# Variants of a minibinder against pantetheine-phosphate adenylyltransferase

The target was pantetheine-phosphate adenylyltransferase from Nitrososphaerota.

Target sequence: MMSKYKRGAVGGTFDILHMGHKHLLETTFQISDEVIIGVSSDNFVNKLNKTVINNYENRIKNIEYFIKSTFLNIPYNIYKLDDYFGPASFLDNIDVIVLTSENSHRLDSLNDERKSRGLSRLNGEIIELLNAKDGLPISTTRIKKGIIDSNGNSLI

Starting binder sequence: DAELRRALDDPLYRLLYDFNQLVYGGRGNRDDFLRAVRLFDSFRRRNPGAVRETSDVDLALYDEPSSRVQALFPSPDLYNEFLDEAFFYY

Folding the sequences together gives this model.
Amino acid sequence: MMSKYKRGAVGGTFDILHMGHKHLLETTFQISDEVIIGVSSDNFVNKLNKTVINNYENRIKNIEYFIKSTFLNIPYNIYKLDDYFGPASFLDNIDVIVLTSENSHRLDSLNDERKSRGLSRLNGEIIELLNAKDGLPISTTRIKKGIIDSNGNSLI
Amino acid sequence: DAELRRALDDPLYRLLYDFNQLVYGGRGNRDDFLRAVRLFDSFRRRNPGAVRETSDVDLALYDEPSSRVQALFPSPDLYNEFLDEAFFYY
């Protein structure tokens, strides 16, 4: 069966590649013939004063290991993000952006930016956040605190 | 747009506005900002006493909106928790 979209986009920091990130990537690759992945640069992370465990190179190494072990022969490219908008704000040939329900509001912001550049609107594929075993969302912060592991299993 | 004007009269929410603009490269829209304000208020209600008042911190010591917002938080972990809720980037 052919994919629903020719080119799909997804983005994030991906500091600790947890099950929620994997679900986001899986959905994007399942609905797209090829994928663009935006990954936050160290400069962007630093501007936000966001604490990360992994630098950009290690974050993309972990992403690529997961993709290559999971999605055979689906083309992808990694784009370094220096701000929120990334290639989905300026590339004409992107059909869908995959978002979570918590960041679905960003579709409107992205399409406003695209309109200001004379580009067509993007479709949004909205997925739900995955919850850990305790019923709360899987997050990098909860993993860093040792509350859950990357698969959402309780550690306390 | 009474909600935006009311928010910008508050020194804290003006700081959040500047931070929101940093996140979006100067192109943040109104709805992104107002959502960030509501999430910050929700965060404070769920963590009473955790976030400092703007009057309790010498914000002039910090050059960037991100440093100024971070200065309101007692730890990097709590600040990261807020970022994940308000500006979830994945």

All structures and outcomes described here were computed from models of the binding interface, not measured.

## 1. R27K

The edit R27K changed a binder loop arginine that lay against target F85 and formed a salt bridge with E113, close to the like charge of R117. The variant ranked about the same as its parent, the starting design, and was not kept. Lysine preserved the F85 contact and the salt bridge, suggesting that either cation could serve.

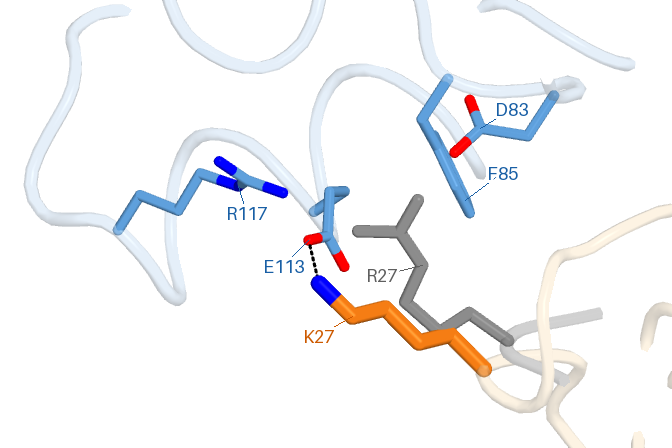
R27K near target D83, F85, E113 and R117, with the old side chain in gray, the new one in orange and target residues in blue. In every panel, a dashed line is a polar contact in that particular model; the text follows the consensus of the predictions, so the two can differ.

## 2. S66F

In binder helix 4, S66F replaced a serine that hydrogen-bonded to the backbone of target K47 and touched L48. The result was a poorer predicted binder. It could not be placed reliably on the target, so crowding by the ring is only a possible explanation.

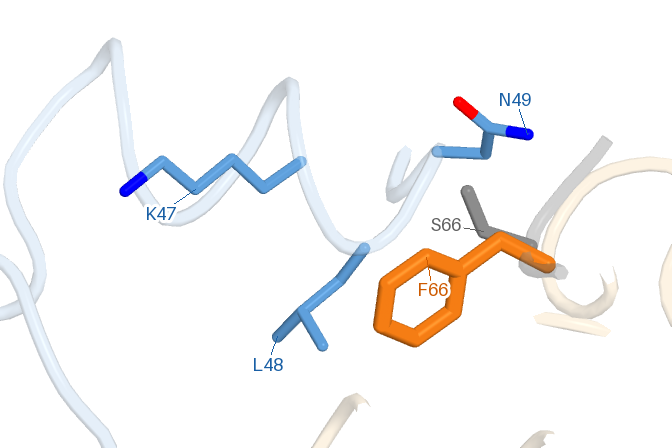
S66F beside target K47, L48 and N49.

## 3. R27L

R27L put leucine in place of the loop arginine that contacted target F85 and E113. This edit was predicted to be deleterious. No dependable bound arrangement emerged, but the contrast with lysine suggested that positive charge mattered here.

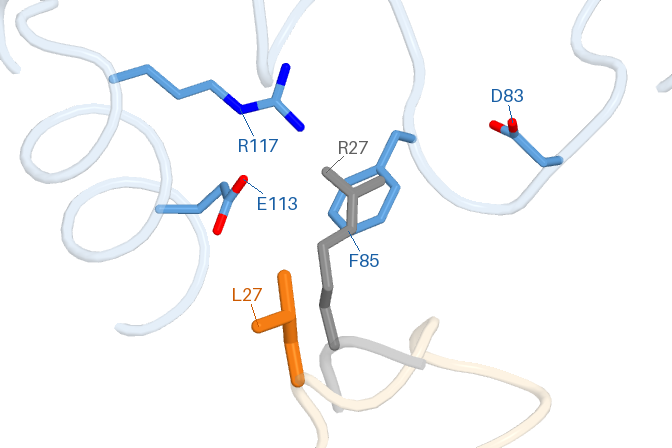
R27L with target D83, F85, E113 and R117.

## 4. F87I

F87I altered a helix 5 phenylalanine that only grazed target R106. The predicted effect was neutral, and the parent was retained. Isoleucine reached target L48 while binder Q70 lost its packing against target N49, changes that may have offset each other.

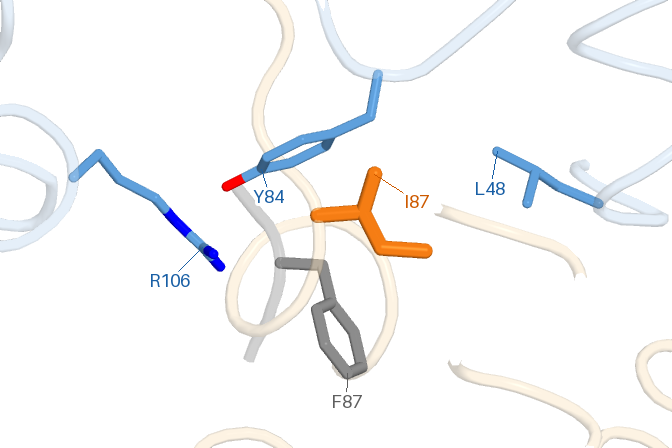
F87I with target L48, Y84 and R106.

## 5. Y24R

In helix 2, Y24R replaced a tyrosine resting against target Y84 and F85. The ranking hardly moved, and the edit was not adopted. Arginine retained the F85 contact but not Y84. New contacts elsewhere, including a hydrogen bond from binder R35 to target S109, may have compensated.

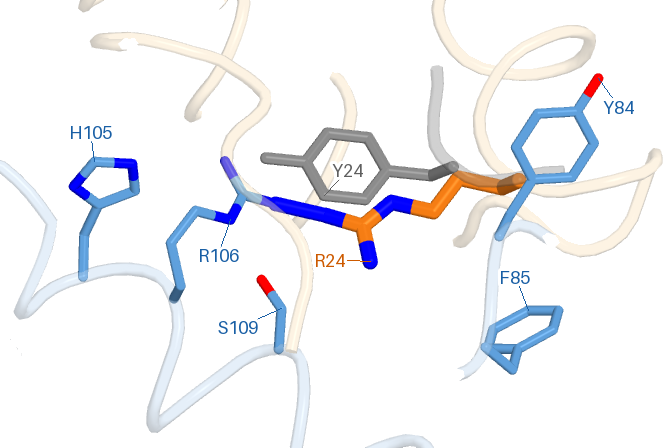
Y24R among target Y84, F85, H105, R106 and S109.

## 6. R35H and S66A

This variant combined R35H in helix 3 with S66A in helix 4. The arginine had hydrogen-bonded to target H105, and the serine to the backbone of target K47. The pair ranked better and became the parent.

Histidine kept the H105 interactions and added a hydrogen bond to the backbone of target E102. Alanine gave up the serine's bond but nestled against target L48 and N49, and binder N80 gained a hydrogen bond to the side chain of target T51. Neither edit was tested alone, so the gain could not be assigned.

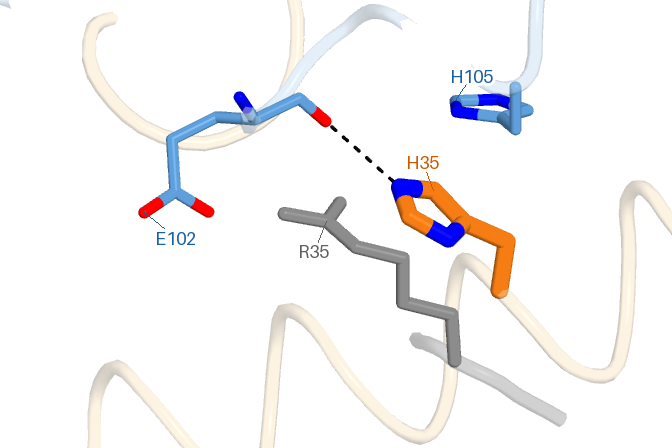
R35H beside target E102 and H105.

## 7. R27T and S67R

R27T was paired with S67R in helix 4. In the parent, binder R27 formed salt bridges with target D83 and E113, while binder S67 hydrogen-bonded to target N49. The variant was expected to be a far weaker binder. Those interactions vanished, leaving only glancing contacts with target F85 and N49. Losing the loop's cation probably contributed, although S67R may have added its own cost.

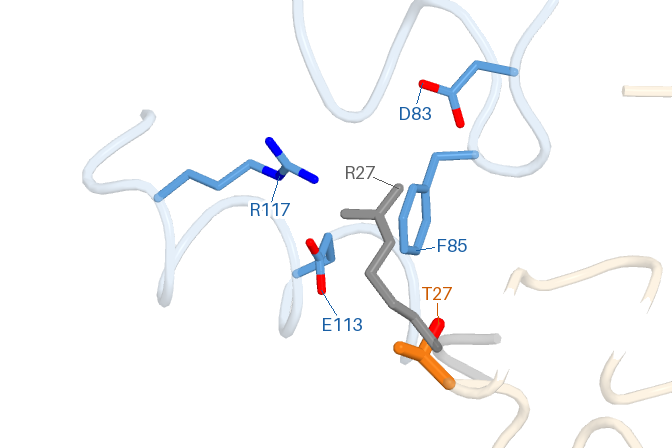
R27T with target D83, F85, E113 and R117.

## 8. R27F and N80D

R27F replaced the same salt-bridging arginine, and N80D changed a helix 5 asparagine hydrogen-bonded to target T51. Together they ranked worse than the parent. Aspartate maintained the T51 bonds, whereas phenylalanine touched target E113 without being able to pair with its charge. The missing cation was again the likelier cause, though the edits were not separated.

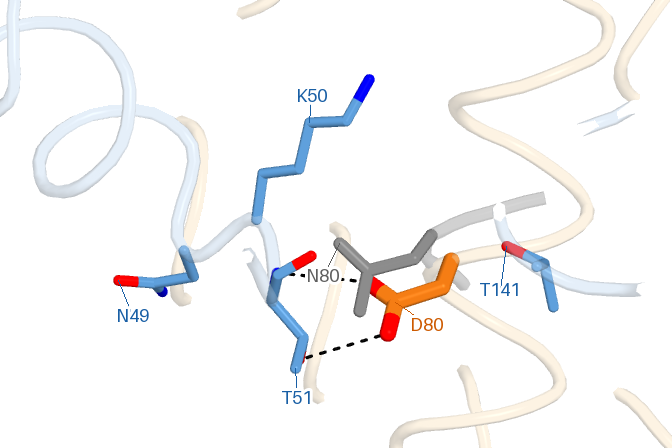
N80D near target N49, K50, T51 and T141.

## 9. A66L and Y89F

A66L enlarged the alanine lying against target L48 and N49, while Y89F removed the hydroxyl from a C-terminal loop tyrosine that brushed target H21. The combination was predicted to be deleterious. Leucine kept the alanine's partners, but binder F19 and L22 lost their contacts in the target's K47–L48 patch, and the new phenylalanine only skimmed target Y84. Bulk at position 66 may have shifted the binder, consistent with S66F, although Y89F could share responsibility.

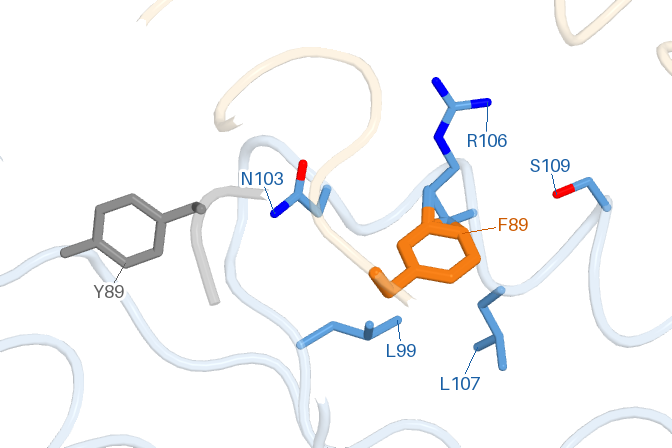
Y89F, with the old binder superimposed on the new pose, near target L99, N103, R106, L107 and S109.

## 10. D32E and F87I

D32E lengthened a helix 3 aspartate hydrogen-bonded to target S109. It came with F87I, at a residue that now met target Y84 through packing and a backbone hydrogen bond. This variant was a poorer predicted binder.

Glutamate still bonded to S109, but isoleucine left Y84 for target L48. Binder H35 lost its bond to target E102, and binder N80 its bond to the side chain of target T51. F87I had been neutral earlier, which cast suspicion on D32E, but that test used a parent with different contacts.

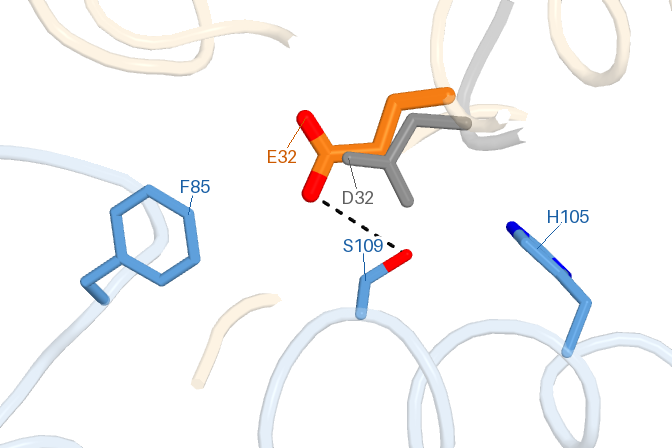
D32E with target F85, H105 and S109.

## 11. G25R

G25R added a long side chain to a loop glycine that scarcely reached target D83. It ranked worse. The new arginine formed a salt bridge with D83, but binder R27 lost its own bridge to that residue, and binder L22 and N80 also lost contacts. The edit apparently traded one salt bridge for another while unsettling the interface.

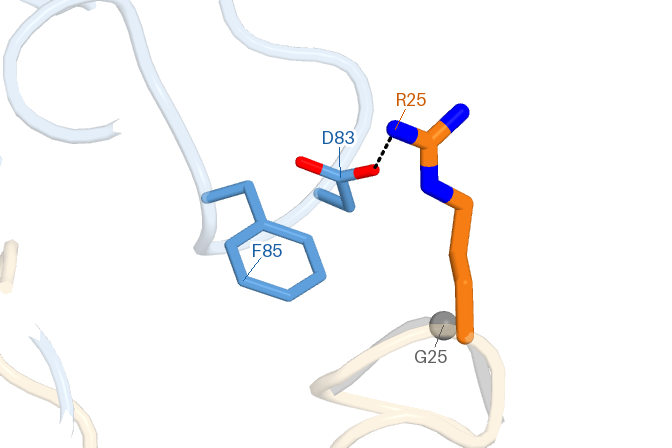
G25R beside target D83 and F85.

## 12. Y89P

Y89P placed proline in the C-terminal loop, where tyrosine had made marginal contact with target H21. The variant was expected to be a far stronger binder and became the parent. Proline lay against target E102, and the backbone of neighboring binder Y90 gained a hydrogen bond to target H18. Binder V23 also reached target L48, and binder E81 formed a salt bridge with target K145. Because proline restricts backbone rotation, it may have held the tail in a shape suited to the target.

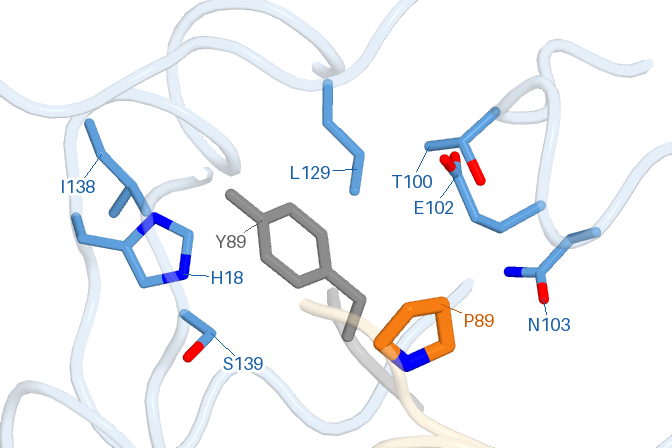
Y89P among target H18, T100, E102, N103, L129, I138 and S139.

## 13. V23K

In helix 2, V23K replaced a valine that touched target L48 and Y84 and shared a backbone hydrogen bond with Y84. A weaker binder was predicted. Lysine kept the Y84 interactions but lost L48, and binder F87, F88 and Y90 also shed contacts. A compact hydrophobic residue probably suited this nonpolar site better than a long, charged one.

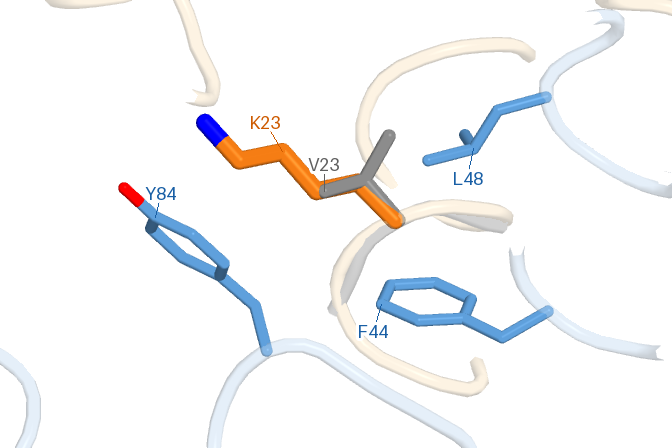
V23K with target F44, L48 and Y84.

## 14. L39K

L39K changed a helix 3 leucine that had no consistent partner on the target. The edit was predicted to be beneficial and was carried forward. Lysine formed a salt bridge with target E102, which seemingly outweighed a new approach between the like charges of binder D31 and target D108.

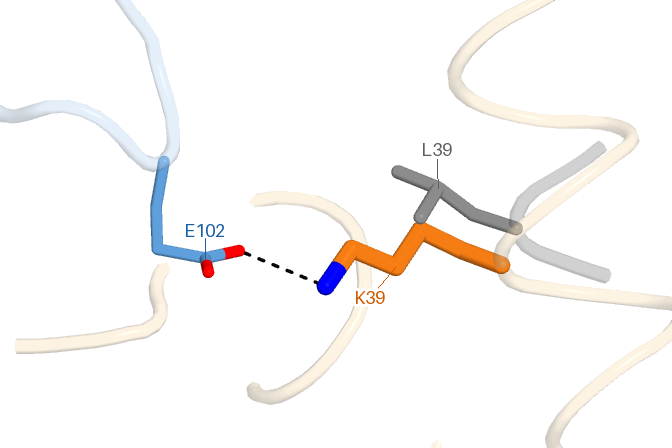
L39K beside target E102.

## 15. D32Y

D32Y substituted tyrosine for the aspartate bonded to target S109. The variant ranked worse than the parent. The ring spread across target F85, H105, R106 and S109, but the S109 hydrogen bond disappeared, as did those from binder Y24 to target H105 and binder H35 to target E102. As with D32E, a larger residue here may have disturbed nearby polar contacts.

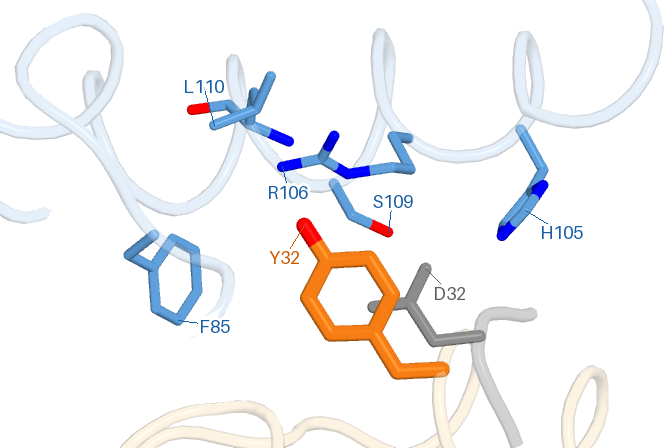
D32Y among target F85, H105, R106, S109 and L110.

## 16. E81D and Y90Q

E81D shortened the helix 5 glutamate paired with target K145, and Y90Q replaced the terminal tyrosine lodged against target H18, G20, H21, T100 and L129. The pair was predicted to be neutral, so the parent stood. Aspartate preserved the salt bridge. Glutamine lost most of the packing but kept the backbone hydrogen bonds to target H18 and T140, suggesting that the main chain mattered more than the ring, unless E81D masked a loss.

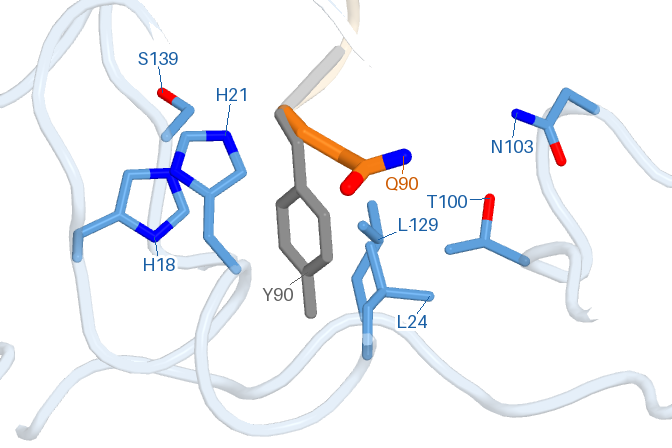
Y90Q with target H18, H21, L24, T100, N103, L129 and S139.

## The final design and the target's preferences

The best design carried R35H, L39K, S66A and Y89P and ranked far better than the start, with a confidently predicted interface.

Final binder sequence: DAELRRALDDPLYRLLYDFNQLVYGGRGNRDDFLHAVRKFDSFRRRNPGAVRETSDVDLALYDEPASRVQALFPSPDLYNEFLDEAFFPY

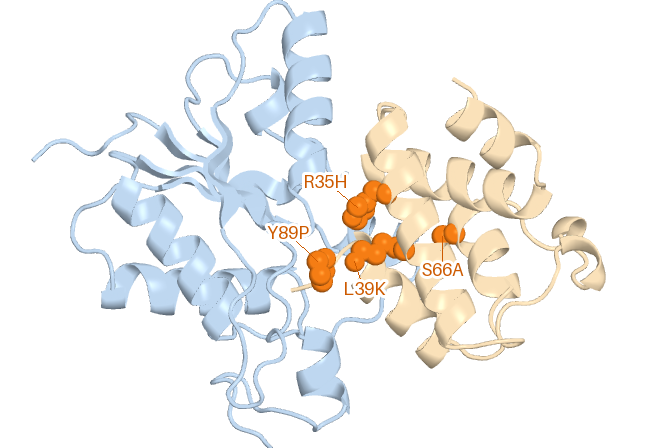
The final complex, with the target in pale blue, the binder in pale orange and side chains differing from the start as orange spheres.

The predictions favored a nonpolar cluster around target L48 and Y84, supplied by binder F19, L22, V23, A66, F87 and F88. Alongside it, binder N80 hydrogen-bonded to target T51, and binder D84 and E81 paired with target K50 and K145, respectively. They also favored cations at binder positions 27 and 39, facing target E113 and E102, and a proline at 89 beside a terminal backbone bonded to target H18 and T140. Histidine at 35 and alanine at 66 were supported only as a pair.

Binder positions 24, 81 and 90 tolerated the substitutions tried. The edits to avoid, on these predictions, were removing the charge at 27, enlarging 32 or 66, and introducing a long cation at 23 or 25.